A tryptophan on a loop marks this binding site on a lipocalin family protein from Bacteroidaceae. It shares the surface with tyrosines, phenylalanines and scattered charged side chains, and a 64-residue minibinder meets them mainly with its second and third helices.

Target sequence: MKNLLFLVAITFTMLFTACSKNDESELTNREKVLAQQEEVYQAVKANIVGHWKGAQRYNNSDKSKPMGWRDISQSDWKQEYIFNFDGTCTIIYSSEFRDAGTFSVIKNDDFVNFFKTQAEVFLIITFDDNEIVRTQNIWLDGEYLRLSSGALSGYKEDEHSGGEAAIRYKKE

Starting binder sequence: SLREEIRKLSHKEKIELLRILSDIVEDPDESKRHNVRLELESGGTLSFSANVEEAREVMKEVRQ

Predicted structure:
Amino acid sequence: MKNLLFLVAITFTMLFTACSKNDESELTNREKVLAQQEEVYQAVKANIVGHWKGAQRYNNSDKSKPMGWRDISQSDWKQEYIFNFDGTCTIIYSSEFRDAGTFSVIKNDDFVNFFKTQAEVFLIITFDDNEIVRTQNIWLDGEYLRLSSGALSGYKEDEHSGGEAAIRYKKE
Amino acid sequence: SLREEIRKLSHKEKIELLRILSDIVEDPDESKRHNVRLELESGGTLSFSANVEEAREVMKEVRQ
Repeated sequence: MKNLLFLVAITFTMLFTACSKNDESELTNREKVLAQQEEVYQAVKANIVGHWKGAQRYNNSDKSKPMGWRDISQSDWKQEYIFNFDGTCTIIYSSEFRDAGTFSVIKNDDFVNFFKTQAEVFLIITFDDNEIVRTQNIWLDGEYLRLSSGALSGYKEDEHSGGEAAIRYKKE
Repeated sequence: SLREEIRKLSHKEKIELLRILSDIVEDPDESKRHNVRLELESGGTLSFSANVEEAREVMKEVRQ
């Protein structure tokens, strides 16, 4: 409805090109979050179709090693996602166990959450066998796909305070 | 024990458990405890709590 026009207006009025007298032209926090959300949404929609394999884990707990993403070994938990153009998907847990459903990517309409600092785009999977719905946050880290249960608030790759279980996925 | 309960699960119940745990292991807060609850075909429930590392260990047990 108004998303394209809203995005275009935000882009031109953000004045990273230095509008010198624009106290009232600065985007509100809500507008900044909505613009970020739209960017994430479009990036995910453009790239989600394909076969994604667990590729890296984030090290934030092993102080004998650098903080950051590392390639996962054969012993690490790996799962795979297949998202198809027709809206079906598969989760592969192992050679013996897989799951199937349909998926959609939507923007989070709950604006109360956007007063914090995080834009949310959701991956919704409806499972074929019992129609249970799973909702996760989704975004792209360059060529990597990230999924997260729960809200994105507070997570930062360079400020994590504990052990690290996060996995990011690379398209084959 | 939880291990014995896992061994008794049907193929479909194991897929459902892996579905739940696969969401948990993608939580960036590794210390957060999640309550896992699985409805059994027998009509009972399997319940336990797990953080990310414990969830990953249960997943390894299920897929064996």

All structures and outcomes here come from computation, and none from experiment.

## Candidate 1: positions 15 and 22

The binder mutations are isoleucine 15 to aspartate and serine 22 to tyrosine. Ile15 rests against target Asp99, while Ser22 touches target Tyr93 and hydrogen-bonds to Arg134. Given this pair, the model would expect greatly diminished binding, so the start remains the working design. No reliable pose emerges, though repulsion between aspartates and crowding at position 22 are plausible causes.

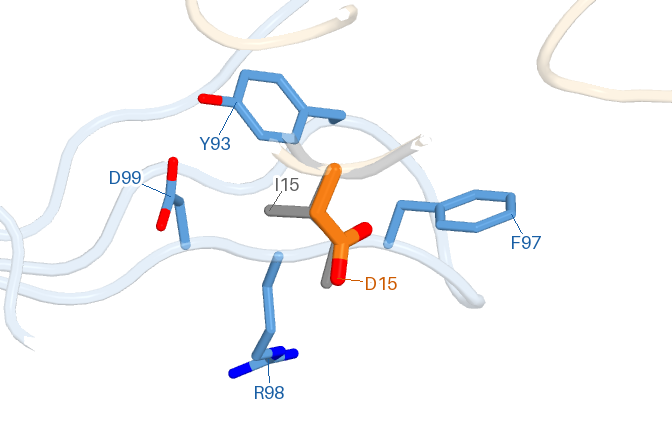
Isoleucine 15 to aspartate, laid onto the earlier pose, with the old side chain gray, the new one orange, and target Tyr93, Phe97, Arg98 and Asp99 blue. The close-ups each come from a single predicted structure, whose polar contacts are dashed; the text counts only contacts that most of the models share.

## Candidate 2: positions 11 and 15

Histidine 11 to glutamate accompanies isoleucine 15 to valine. The original residues touch target Phe97 and Asp99, respectively. Set against the working design, this variant is a weaker predicted binder. Both contacts survive and Val15 also reaches Phe97, while binder Glu30 stops packing against target Gly163. These shifts do not clearly explain the loss.

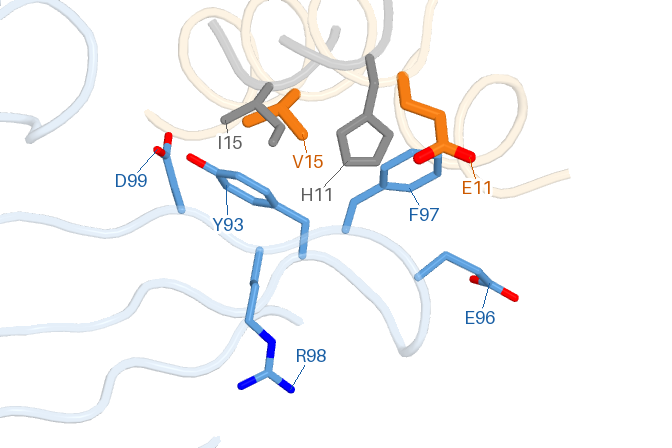
Histidine 11 to glutamate and isoleucine 15 to valine, near target Phe97 and Asp99.

## Candidate 3: position 16

Glutamate 16 to arginine replaces a second-helix acid lying close to target Asp129. Relative to the working design, the candidate is predicted to bind better, and it is carried forward. Arg16 forms a salt bridge with Asp129 and leans against target Asn130. Turning repulsion into attraction likely accounts for the gain.

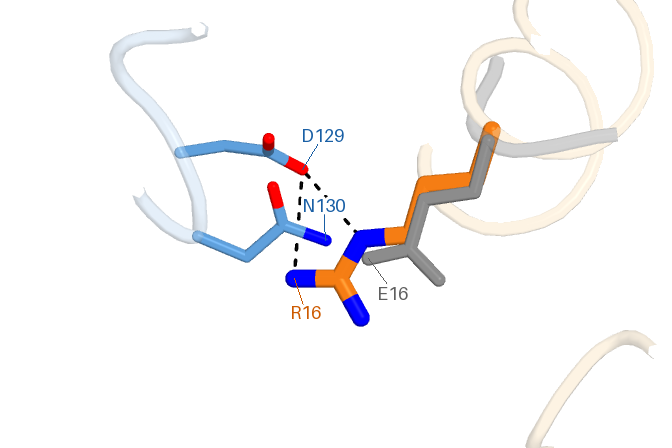
Glutamate 16 to arginine, beside target Asp129 and Asn130.

## Candidate 4: positions 15 and 18

Isoleucine 15 to tryptophan comes with leucine 18 to isoleucine. Ile15 lies along target Phe97, Arg98 and Asp99, and Leu18 against target Tyr93 and Phe97. Against the working design, the pair loses heavily on predicted binding. Trp15 adds hydrogen bonds and Ile18 keeps the aromatic contacts, but binder Arg16 loses its salt bridge to target Asp129. The bulky indole, which now touches that aspartate, may displace the arginine.

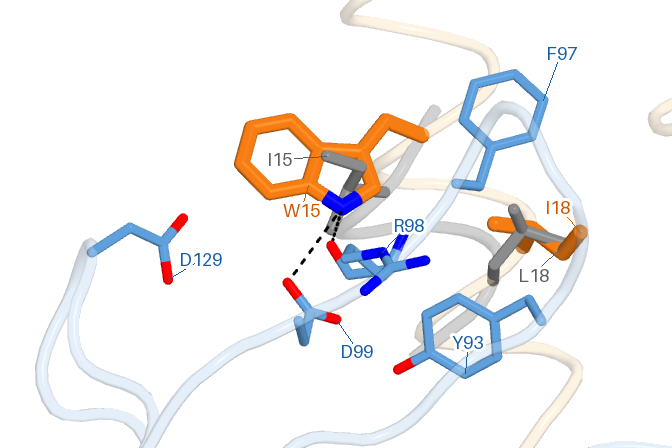
Isoleucine 15 to tryptophan and leucine 18 to isoleucine, among target Tyr93, Phe97, Asp99 and Asp129.

## Candidate 5: positions 23 and 59

The mutations are aspartate 23 to glutamate and methionine 59 to glutamine. Asp23 touches target Arg134 and hydrogen-bonds to Gln136, while Met59 rests on target Trp77. The binder's modelled hold is stronger, and both mutations enter the working design. Glu23 keeps the Arg134 contact and meets target Ser149, with a backbone hydrogen bond, whereas Gln59 only grazes target Gln79. The longer acid may fit better, but its effect is not isolated.

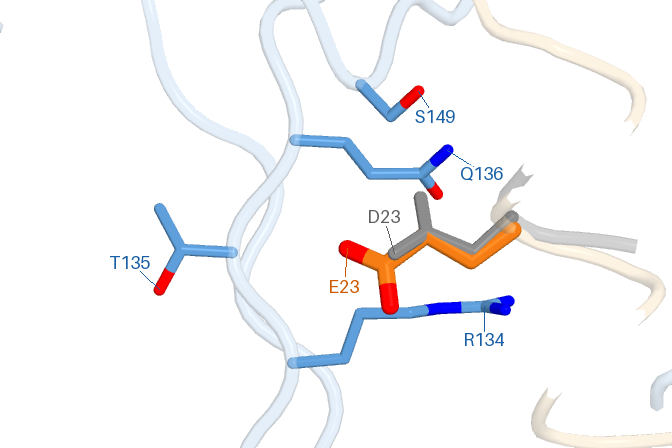
Aspartate 23 to glutamate, with target Arg134, Gln136 and Ser149.

## Candidate 6: position 56

Arginine 56 to glutamate reverses a third-helix charge near target Arg57. The binder's arginine also touches target Trp77 and hydrogen-bonds to the Asp76 backbone. The model expects essentially unaltered binding, and Arg56 stays. Glu56 makes a salt bridge to Arg57 but gives up the other contacts, so gain and loss may cancel.

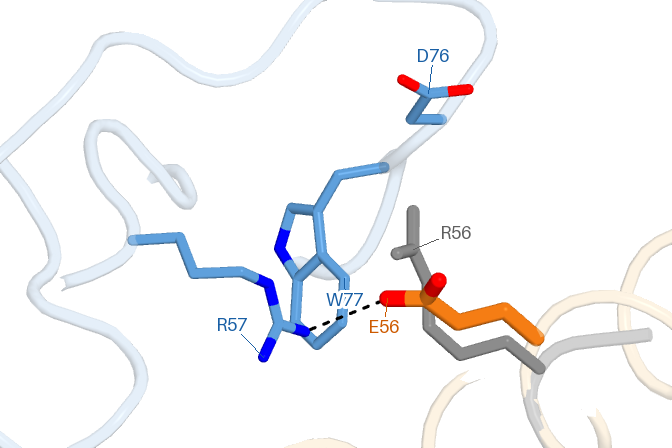
Arginine 56 to glutamate, near target Arg57, Asp76 and Trp77.

## Candidate 7: position 11

Histidine 11 to proline changes a residue lying against target Phe97. This variant is computed to be a weaker binder than the working design. Pro11 scarcely reaches the phenyl ring. Lost packing is a plausible cause, and proline, lacking an amide hydrogen, may also unsettle the helix.

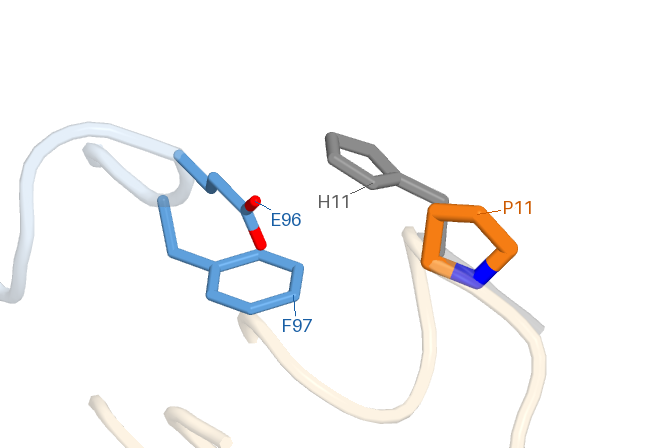
Histidine 11 to proline, beside target Glu96 and Phe97.

## Candidate 8: positions 18 and 22

Leucine 18 to aspartate is paired with serine 22 to tryptophan. Both original residues touch target Tyr93; Leu18 also meets target Phe97, and Ser22 hydrogen-bonds to target Gln79 and Arg134. Relative to the working design, the pair is predicted to bind far worse. The model cannot place the binder with confidence. A charge among aromatic rings, or an indole in a serine's space, could each be responsible.

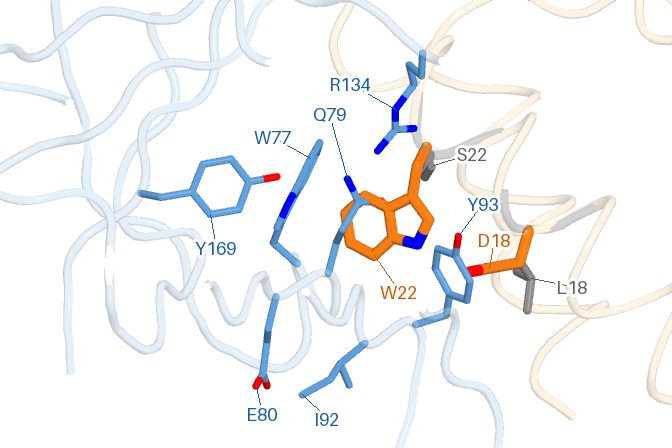
Leucine 18 to aspartate and serine 22 to tryptophan, laid onto the earlier pose near target Gln79, Tyr93 and Arg134.

## Candidate 9: position 56

Arginine 56 to methionine removes the charge near target Arg57 from a residue that contacts target Asp76 and Trp77. The candidate roughly ties on predicted binding and is not kept. Met56 finds no lasting partner. With positive, negative and neutral side chains faring alike, this position probably contributes little on balance.

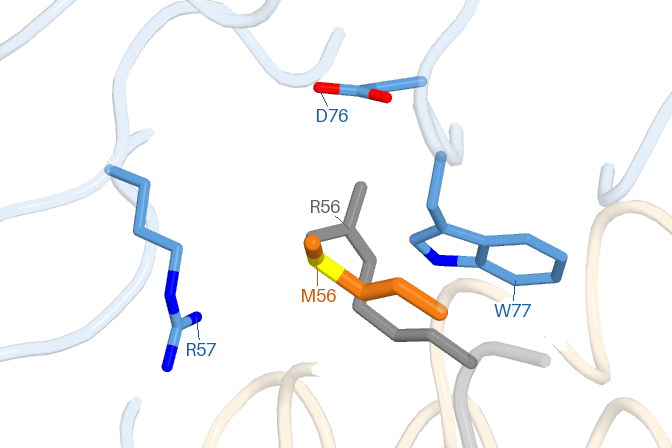
Arginine 56 to methionine, near target Arg57, Asp76 and Trp77.

## Candidate 10: positions 49 and 63

Serine 49 to glutamate joins arginine 63 to valine. Ser49, on a binder strand, has no stable target contact; Arg63 touches target Lys78 and Ser94 and hydrogen-bonds to the Tyr93 backbone. The binder's computed hold is about unchanged, and the working design stands. Glu49 remains unengaged, while Val63 meets target Trp77, Ser94 and Phe97, perhaps an even trade of polar for nonpolar contact.

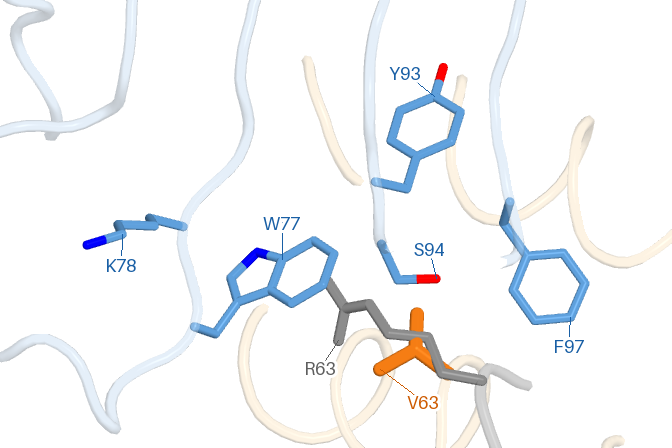
Arginine 63 to valine, among target Trp77, Lys78, Ser94 and Phe97.

## Candidate 11: position 63

Arginine 63 to tryptophan alters the same neighbour of target Lys78, Tyr93 and Ser94. Given this mutation, the model would expect much the same binding, and Arg63 stays. Trp63 reproduces the arginine's contacts, including the hydrogen bond, which suggests that they do not require a positive charge.

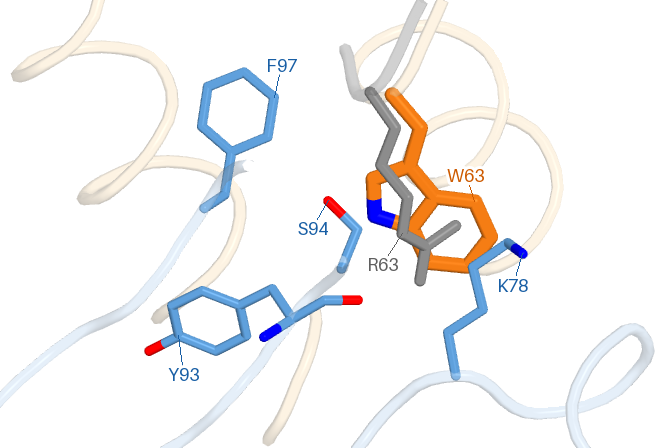
Arginine 63 to tryptophan, beside target Lys78, Tyr93 and Ser94.

## Candidate 12: positions 59 and 63

Glutamine 59 to methionine is combined with arginine 63 to valine. Gln59 only brushes target Gln79, and Arg63 contacts target Lys78, Tyr93 and Ser94. This variant is a stronger predicted binder and becomes the working design. Binder Met59, Val63 and Leu18 now gather around target Trp77, with Val63 also reaching Ser94 and Phe97. Since Val63 brings no evident gain in candidate 10, the benefit may lie in methionine or in the nonpolar cluster as a whole.

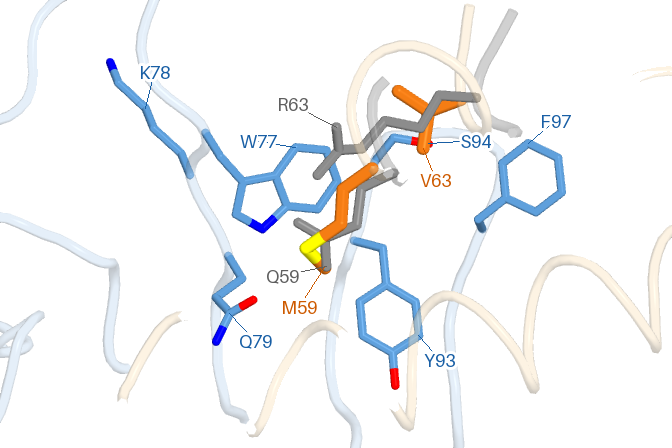
Glutamine 59 to methionine and arginine 63 to valine, around target Trp77, Ser94 and Phe97.

## Candidate 13: positions 26 and 28

The mutations are glutamate 26 to leucine and proline 28 to tyrosine. Glu26 hydrogen-bonds to target Gln79, Tyr81, Gln136 and Tyr169, while Pro28, in a binder loop, touches target Glu164 and Ala165. Against the working design, the pair is expected to lose on binding. Tyr28 keeps the proline's partners, but the Leu26 side chain cannot form hydrogen bonds. Loss of that polar network is the likelier cause.

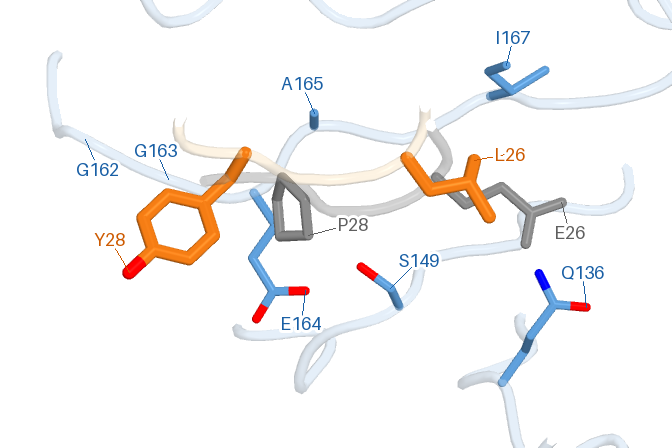
Glutamate 26 to leucine and proline 28 to tyrosine, with target Gln136, Glu164, Ala165 and Ile167.

## Candidate 14: positions 16 and 18

Arginine 16 to lysine accompanies leucine 18 to valine. Arg16 pairs with target Asp129, and Leu18 sits among target Trp77, Tyr93 and Phe97. In this variant, the binder's modelled hold is weaker. Lys16 hardly reaches Asp129, and Val18 loses Phe97. Each keeps its chemical class but has less reach, and either shortfall could matter.

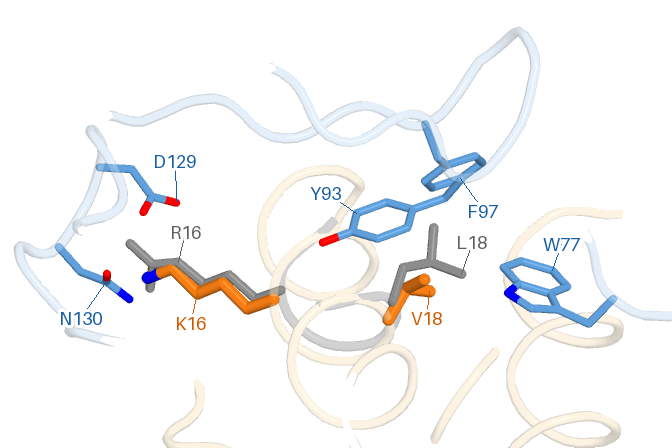
Arginine 16 to lysine and leucine 18 to valine, near target Trp77, Tyr93, Phe97 and Asp129.

## Candidate 15: positions 19 and 60

Arginine 19 to valine comes with lysine 60 to valine. Arg19 forms salt bridges to target Asp99 and Asp129 and contacts Phe127 and Asn130; Lys60 engages target Ser75 and Asp76. Relative to the working design, predicted binding is far worse. The binder adopts a different pose, with Val19 against target Trp77 and Gln79 and Val60 disengaged. Arg19 plausibly fixes the helix in place, although the lysine may contribute too.

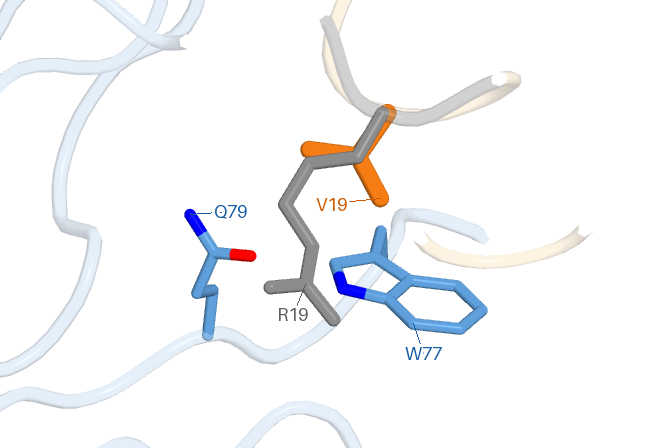
Arginine 19 to valine, with the old binder laid onto the new pose beside target Trp77 and Gln79.

## Candidate 16: positions 15 and 25

Isoleucine 15 to valine is paired with valine 25 to alanine. Ile15 touches target Arg98 and Asp99, and Val25 touches target Ile167. The candidate about ties on computed binding and is not kept. Val15 retains Asp99, while Ala25 has no steady partner. Modest trimming seems tolerable here, hinting that the loss in candidate 2 owes more to position 11.

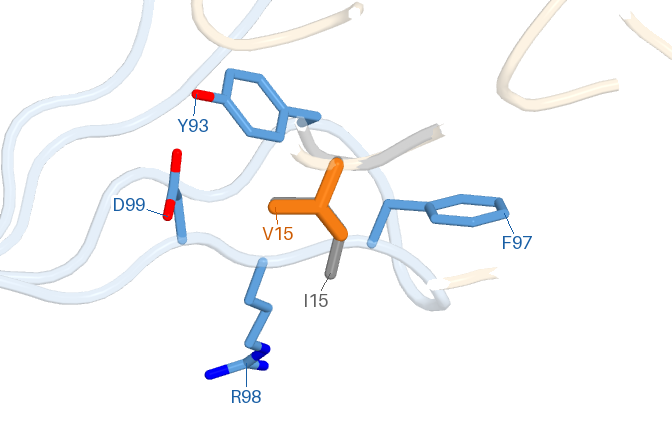
Isoleucine 15 to valine, near target Phe97, Arg98 and Asp99.

## The best design

Candidate 12 ranks highest, with predicted binding far better than the start's. Its net mutations are glutamate 16 to arginine, aspartate 23 to glutamate and arginine 63 to valine.

Final binder sequence: SLREEIRKLSHKEKIRLLRILSEIVEDPDESKRHNVRLELESGGTLSFSANVEEAREVMKEVVQ

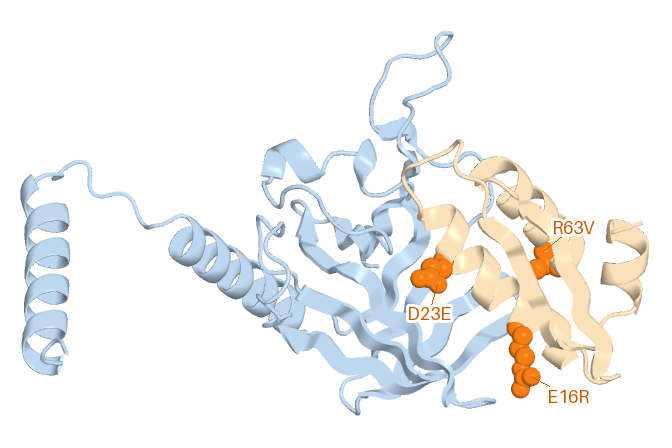
The final complex, with the target pale blue, the binder pale orange and side chains that differ from the start as orange spheres.

The predictions favor a second helix that matches each patch it crosses: arginines at 16 and 19 for the target's Asp129 and Asp99, histidine at 11 and leucine at 18 for its aromatic rings, and glutamates at 23 and 26 for the polar surface around its Ser149 and Tyr169. On the third helix, they favor methionine 59 together with valine 63 against target Trp77. Binder position 56 is permissive, and 15 accepts isoleucine or valine.

They disfavor an acid at binder position 16 and proline at 11. On the less certain evidence of paired mutations, they also argue against large aromatics at 15 or 22, acids at 11, 15 or 18, shorter side chains at 16, 18 or 19, and a nonpolar residue at 26.